A phenylalanine sits among leucine and isoleucine side chains on a helical face of the target, a DUF433 domain-containing protein, with acidic residues and a lysine close by. The binder facing this site is a nanobody (VHH) of 121 residues.

Target sequence: MKTAPRVISNPAILGGKLVVKGTRISVEFILELMTSGMTVSEIIKEYPQLTAADIKAAFNQDIATAIT

Starting design: QVQLQESGGGLVQAGGSLRLSCTYSGQGYNIFAVGWFRQAPGKERETVATINLVFGDTQYADAVKGRFTISRDNAKDTVYLEMNSLKPEDTAVYYCASVSRRRGSGPTLNWGQGTQVTVSS

In silico complex, binder last:
Amino acid sequence: MKTAPRVISNPAILGGKLVVKGTRISVEFILELMTSGMTVSEIIKEYPQLTAADIKAAFNQDIATAIT
Amino acid sequence: QVQLQESGGGLVQAGGSLRLSCTYSGQGYNIFAVGWFRQAPGKERETVATINLVFGDTQYADAVKGRFTISRDNAKDTVYLEMNSLKPEDTAVYYCASVSRRRGSGPTLNWGQGTQVTVSS
């Protein structure tokens, strides 16, 4: 059974940027934090509305976008 | 820039096995994922398998599920594609590619030169 998506696009949220569902935190922002050297644990500490599953979903979405 | 080198291709009989290797490098880049892709003559390049280097998650094309396994050895900066139960339809040039980022930029896809896999009936 497929679970509901953790990453969504809604034109009303950040102009349709891909965001973690239930937040205004974009996939792009999460990946920028990771690229700057933040760990998953450090990101969650700074942004406690995010879970590890949310960060993984953002990461996998970024990979899928680059491949497609 | 990220550089990738494939090896391990060759000629194998149907039902046989091969293991492909992809060694990657790229100073100044965060390499987040590696994928194996293939292109048969007259066909579009297609995704075969991907591995997320941060979380370890893998994904496979339906045509290869149960037969192919993607894996990694972080100490060697190498990703493998173990191919079992090979079919003539698996004949293609196999490419590895990386998904990487530099600070302040979007994701970049970089390709190796490819390795030929030929499966005879």

Residues are numbered sequentially along each chain, not by an antibody scheme. All structures and outcomes here are computed: each verdict reflects how a model rates a predicted interface, and nothing is measured at the bench. Every variant is built from the best design so far and compared with it.

## Variant 1: F55V

The binder's F55, in CDR2, lies against target residues V40, I55, K56 and F59. With valine in its place, the design is predicted to bind worse, and the mutation is dropped. The model cannot place the variant reliably, so there are no new contacts to read. Valine is hydrophobic too, but probably too short to cover the patch that the ring spans.

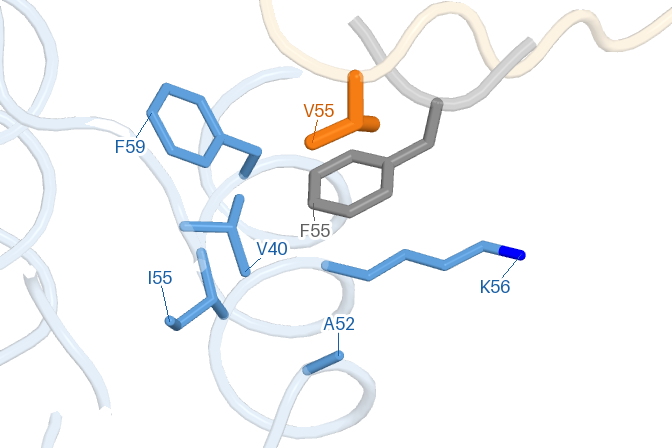
F55V near target residues V40, A52, I55, K56 and F59, with the old side chain gray, the new one orange and the target's residues blue. The close-ups each come from a single predicted structure, whose polar contacts are dashed; the text goes by what most predictions agree on, which may be fewer bonds.

## Variant 2: A33D, R101F, L109E

In CDR1, A33 touches the target's I63. In CDR3, R101 rests against target L31 and forms a salt bridge with D62, while L109 only grazes A66 and I67. Mutating all three brings a large predicted loss and leaves the binding mode uncertain. The variant puts two acids beside nonpolar target residues and removes a salt bridge. Any of these changes could be costly, and their effects cannot be separated.

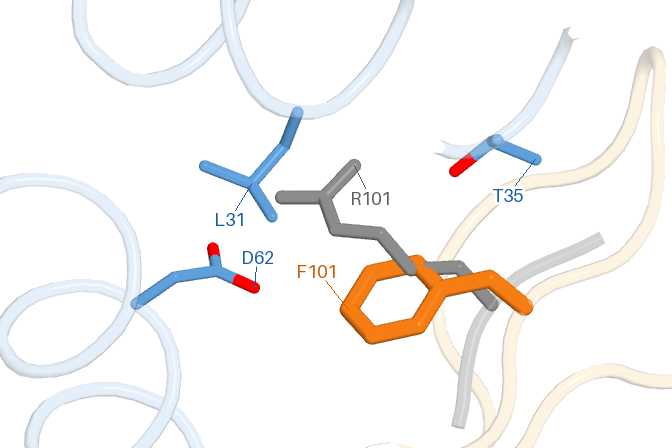
R101F beside target L31, T35 and D62, with the variant laid onto the earlier design's pose.

## Variant 3: V99W, R102Y

This variant puts aromatic residues at two CDR3 positions: V99, which sits against the target's I63 and A66, and R102, which brushes target T35. It scores below the starting design, with no dependable placement on the target. Tryptophan may be too bulky for the space that valine fills, although a cost from the tyrosine cannot be excluded.

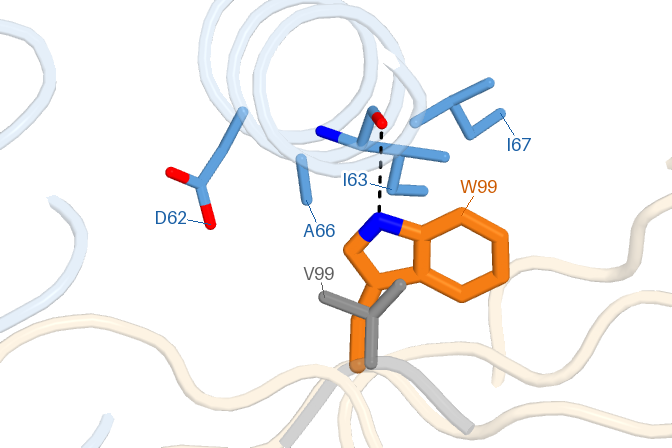
V99W with target residues D62, I63, A66 and I67.

## Variant 4: G104H

G104, in CDR3, makes only slight contact with the target's E32. Histidine here leaves the prediction essentially level, so the starting design stays. H104 hydrogen-bonds to E32 through both backbone and side chain, and the binder's R103 comes to lie against target T35. These additions may count for little because polar groups at the rim of an interface can bond to water about as well as to each other.

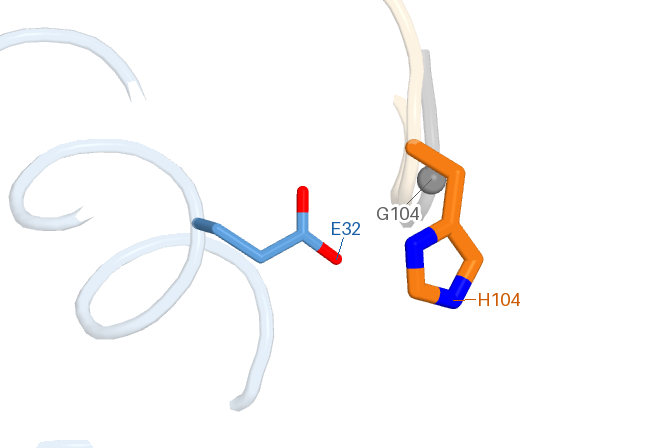
G104H next to the target's E32.

## Variant 5: T50E, V99M, R101F

The binder's T50, in CDR2, skims target I67. V99 contacts the target's I63 and A66, and R101 meets L31 and pairs with D62. Together the mutations are predicted to bind far worse, and the model settles on no trustworthy complex. As in variant 2, the salt-bridging arginine is removed while an acid arrives near a hydrophobic surface. Both are plausible causes, but neither is isolated, and the methionine may also contribute.

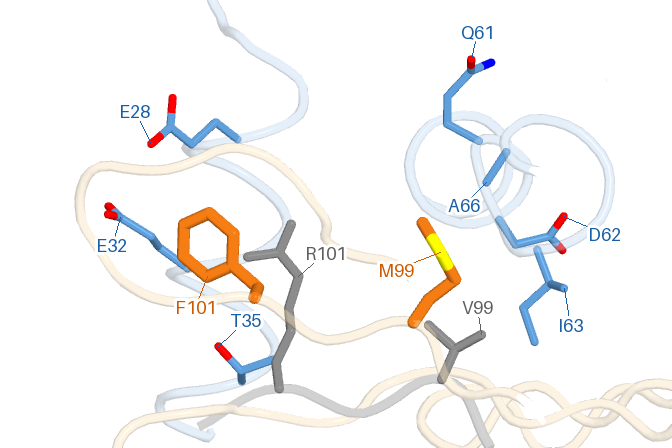
V99M and R101F among target residues E28, E32, T35, Q61, D62, I63 and A66.

## Variant 6: N30F

N30, in CDR1, touches the target's T35 and hydrogen-bonds to its backbone. Swapping it for phenylalanine gives a large predicted gain, and this variant becomes the best design so far.

F30 gives up the hydrogen bond but keeps contact with T35 and extends to target M34 and F59. The binder's nearby F32, already against target L31 and F59, now reaches D62 and I63 as well. Because this is a single mutation, the gain belongs to it. The likely reason is that burying methionine and an aromatic ring is worth more here than the lost polar contact.

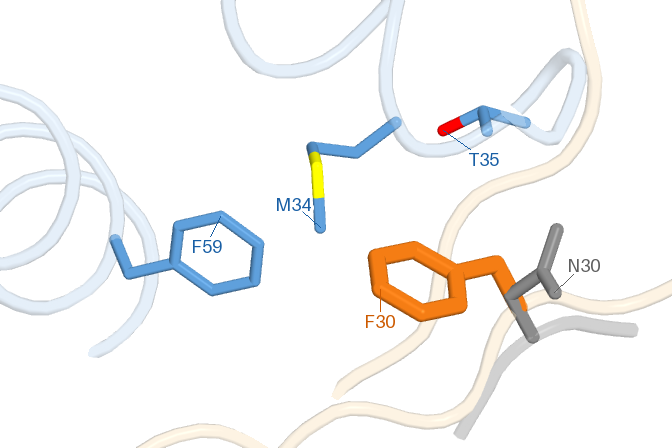
N30F with the target's M34, T35 and F59.

## Variant 7: F32Y, S105R

The binder's F32 now lies against target L31, F59, D62 and I63, while S105 in CDR3 has only a glancing contact with target E32. The double mutant scores above the N30F design, and both mutations are carried forward.

Y32 keeps the contacts with L31, F59 and I63 and adds a hydrogen bond to D62. R105 stays as peripheral as the serine was. A hydroxyl that satisfies the aspartate is the more visible explanation, but the arginine could help through longer-range attraction to the acidic surface, so neither gets sole credit.

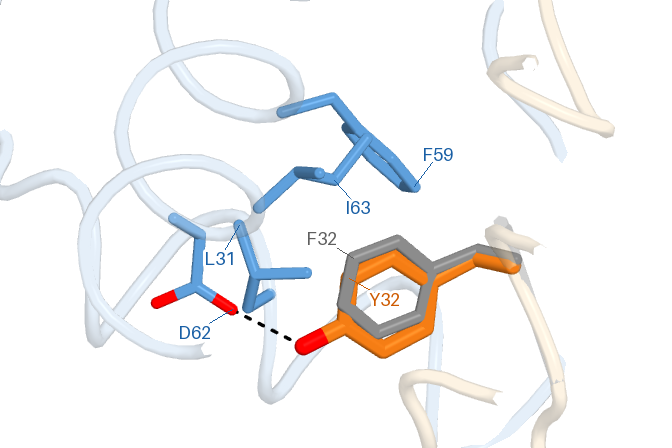
F32Y beside target residues L31, F59, D62 and I63.

## Variant 8: F30L, Y32K

Both mutations fall in CDR1, where F30 covers the target's M34, T35 and F59, and Y32 meets L31, F59 and I63 while hydrogen-bonding to D62. Predicted binding drops sharply, and F30 and Y32 are retained.

L30 still touches M34 and T35 but no longer reaches F59. K32 loses L31, though it contacts F59, D62 and I63, forms a salt bridge with D62 and hydrogen-bonds to the F59 backbone. CDR2 shifts too: N52 trades target I63 for F59, and D57 loses its packing against K56 and its hydrogen bond to N60. The new salt bridge is evidently not enough. Reduced cover of the hydrophobic patch and the cost of partly burying a lysine are both possible reasons.

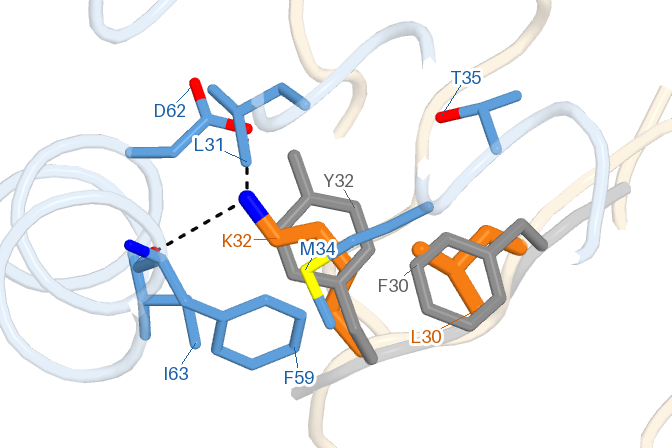
Y32K and F30L with target residues L31, M34, T35, F59, D62 and I63.

## Variant 9: Y32Q, A33F, N52T

The binder's Y32 lies against target L31, F59 and I63 and bonds to D62. A33 touches target I63, as does N52 in CDR2, which also hydrogen-bonds to N60. This combination is predicted to bind better and takes over as the best design so far, with all three mutations kept.

Q32 lets go of L31 but preserves the F59 and I63 contacts and the hydrogen bond to D62. F33 spans I63 and I67, and T52 moves against F59. V99 also gains target I67, while the framework residue F37 loses it. D57 gives up its packing against K56 and its bond to N60, but keeps its salt bridge to K56. Fuller cover of the two isoleucines may drive the gain, though no variant tests these mutations separately. The same D57 contacts vanish in variant 8, so their loss alone is a poor guide to the outcome.

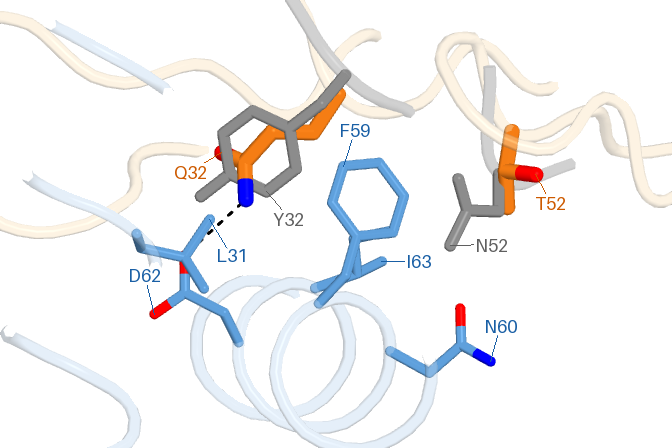
Y32Q and N52T near the target's L31, F59, N60, D62 and I63.

## Variant 10: P107L

P107, in CDR3, rests against the target's D62 and A66. The leucine variant scores far below the best design so far. L107 keeps both contacts and adds target T65, but the backbone hydrogen bond from the binder's G104 to target E32 disappears. Proline restricts the backbone, so it may hold the loop in a shape that matters more than the extra contact.

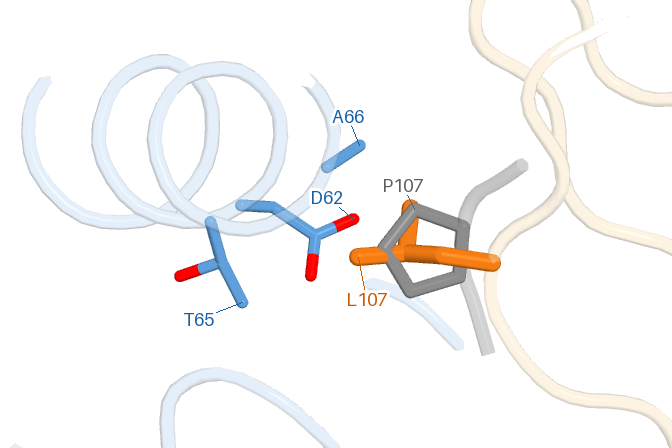
P107L with target residues D62, T65 and A66.

## Variant 11: F30S, Q32F, P107N

On the binder, F30 covers target M34, T35 and F59, Q32 touches F59 and I63 and bonds to D62, and P107 meets D62 and A66. Replacing them results in a large predicted loss.

S30 retains only a trace of contact with T35. F32 lies against L31, M34 and F59, without a bond to D62. N107 hydrogen-bonds to the side chain and backbone of D62 and still touches A66. Elsewhere in CDR3, R101 and R103 gain target T35, R103 also gains S36, and V99 loses I67. The single mutations in variants 6 and 10 suggest that losing the ring at 30 and the proline at 107 both hurt, and the new polar contacts do not make up the difference.

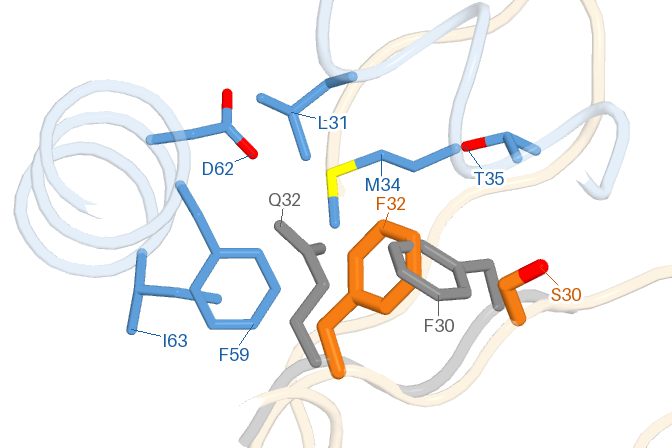
Q32F and F30S beside target residues L31, M34, T35, F59, D62 and I63.

## Variant 12: F55L, P107Y

The binder's F55 sits against target V40, I55, K56 and F59, and P107 against D62 and A66. With leucine and tyrosine at these positions, the design is predicted to bind much worse, and its position on the target is too uncertain to interpret. Each position also loses ground when mutated alone to another residue, so both mutations may contribute.

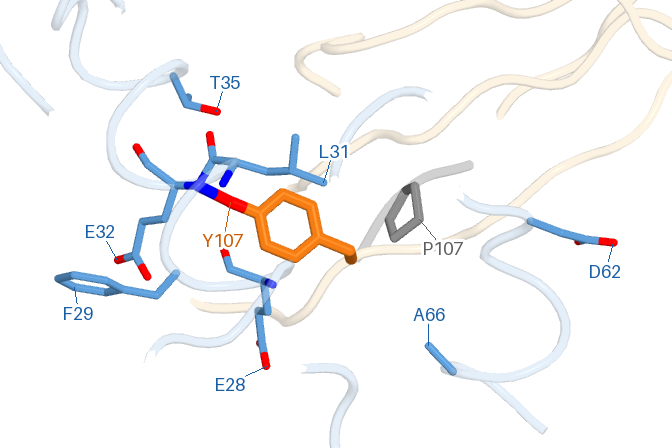
P107Y with target residues E28, F29, L31, E32, T35, D62 and A66.

## Variant 13: R102K, R103S, G104R

In this stretch of CDR3, R102 and R103 lightly brush the target's E32 and T35, R103 also skims S36, and G104 makes a backbone hydrogen bond to E32. The variant scores about the same as the best design so far and is not adopted.

K102 still grazes T35, S103 hydrogen-bonds to E32, R104 preserves the backbone bond, and R101 adds packing against target D62. A backbone bond needs no particular side chain, which may be part of why this stretch tolerates change.

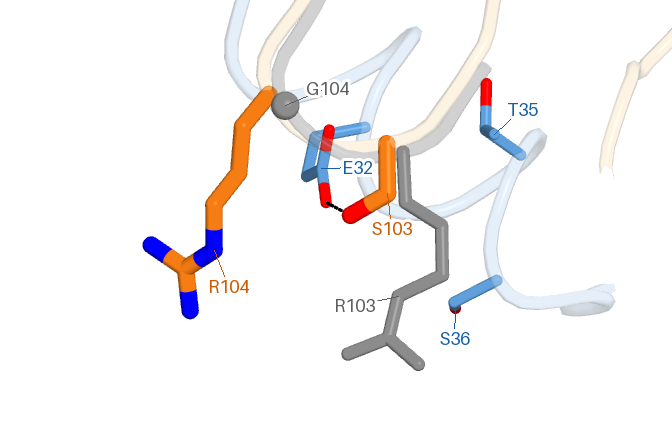
R103S and G104R near the target's E32, T35 and S36.

## Variant 14: T108Y

T108, in CDR3, is only marginally in touch with the target's A66. Tyrosine makes no appreciable difference to the prediction, so threonine stays. Y108 is just as marginal, although the binder's R101 gains packing against target D62. The ring probably finds little surface to bury.

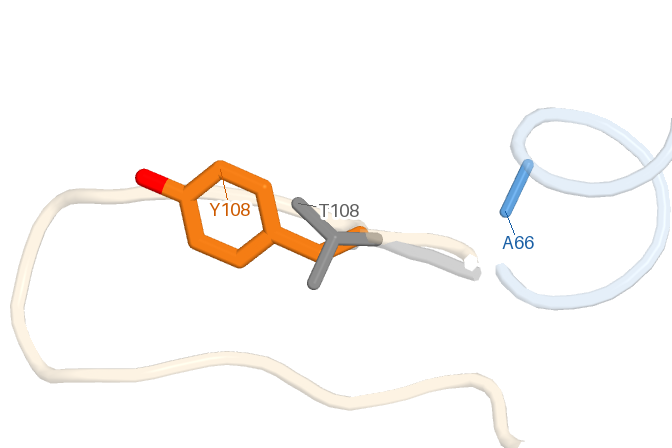
T108Y beside the target's A66.

## Variant 15: R102L, P107F

The binder's R102 grazes target E32 and T35, and P107 lies against D62 and A66. Mutating the pair gives a predicted loss. L102 only brushes T35, while F107 touches T65 and A66 but leaves D62. R103 gains target S36, and V99 loses both I63 and I67. This fits the idea that proline helps seat CDR3, though the leucine's share is unknown.

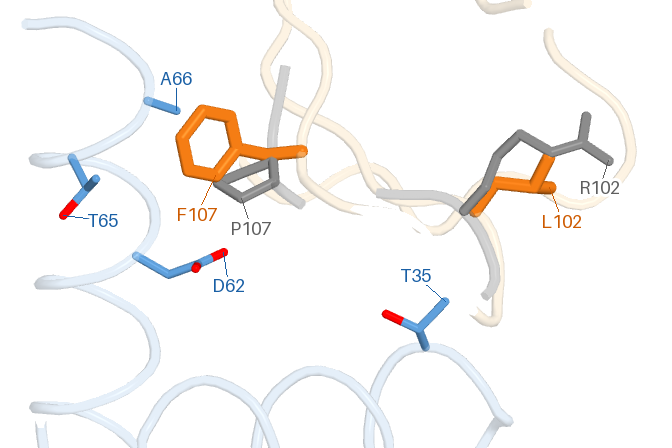
P107F and R102L with target residues T35, D62, T65 and A66.

## Variant 16: V99D

The binder's V99 is nestled against the target's I63, A66 and I67. Aspartate here scores far below the best design so far, and the model no longer finds a convincing arrangement of the two proteins. Aspartate is close to valine in size, so the likely problem is a charge stripped of water against nonpolar residues, near the target's own acidic D62.

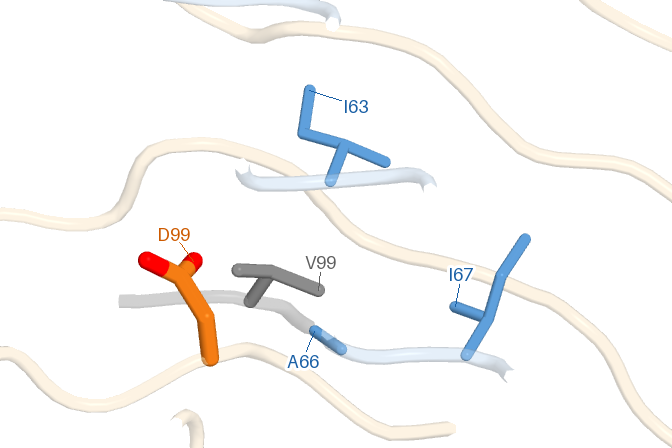
V99D with target residues I63, A66 and I67.

## The best design

Variant 9 is the best overall. It carries N30F, F32Q (by way of tyrosine), A33F, N52T and S105R. It scores far above the starting design, and its interface is predicted with confidence.

Final design: QVQLQESGGGLVQAGGSLRLSCTYSGQGYFIQFVGWFRQAPGKERETVATITLVFGDTQYADAVKGRFTISRDNAKDTVYLEMNSLKPEDTAVYYCASVSRRRGRGPTLNWGQGTQVTVSS

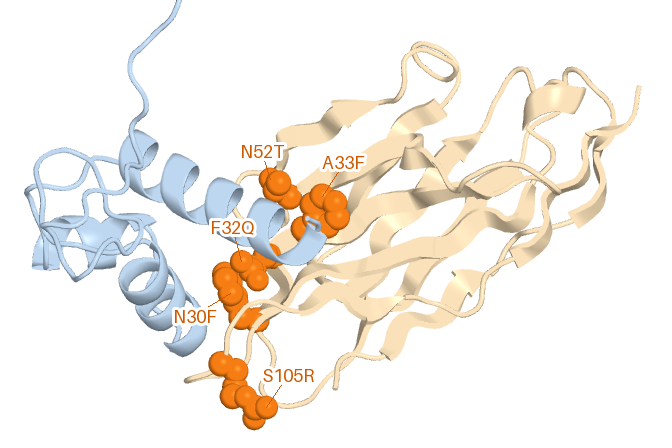
The whole final complex, with the target pale blue, the binder pale orange and the side chains that differ from the start as orange spheres.

## What this target wants from a binder

The predictions favor broad hydrophobic cover around the target's F59. The binder's F30 approaches it alongside target M34 and T35, and F55 alongside V40, I55 and K56, with T52 and V54 also in contact. Single mutations support phenylalanine at both 30 and 55, and every variant with a smaller residue at either scores lower. The target's I63, A66 and I67 form an adjoining nonpolar surface, met by the binder's F33 and V99. A compact hydrophobic residue appears to suit 99, whereas the evidence for F33 comes only from a combination.

The charged residues bordering this surface have partners in the best design. Target D62 takes a salt bridge from R101 and a hydrogen bond from position 32, where the neutral tyrosine and glutamine each appear in an improved design. Target K56 pairs with the binder's D57. Proline is favored at 107, probably for loop shape, since every variant that replaces it is predicted to bind worse.

The predictions argue against acids facing the isoleucine surface, against shrinking F30 or F55, and against trading P107 for extra contacts. Removing R101 also looks risky, though it is never tested alone. Mutations confined to binder positions 102 to 104 or 108 change little, even when they add hydrogen bonds to the target's E32.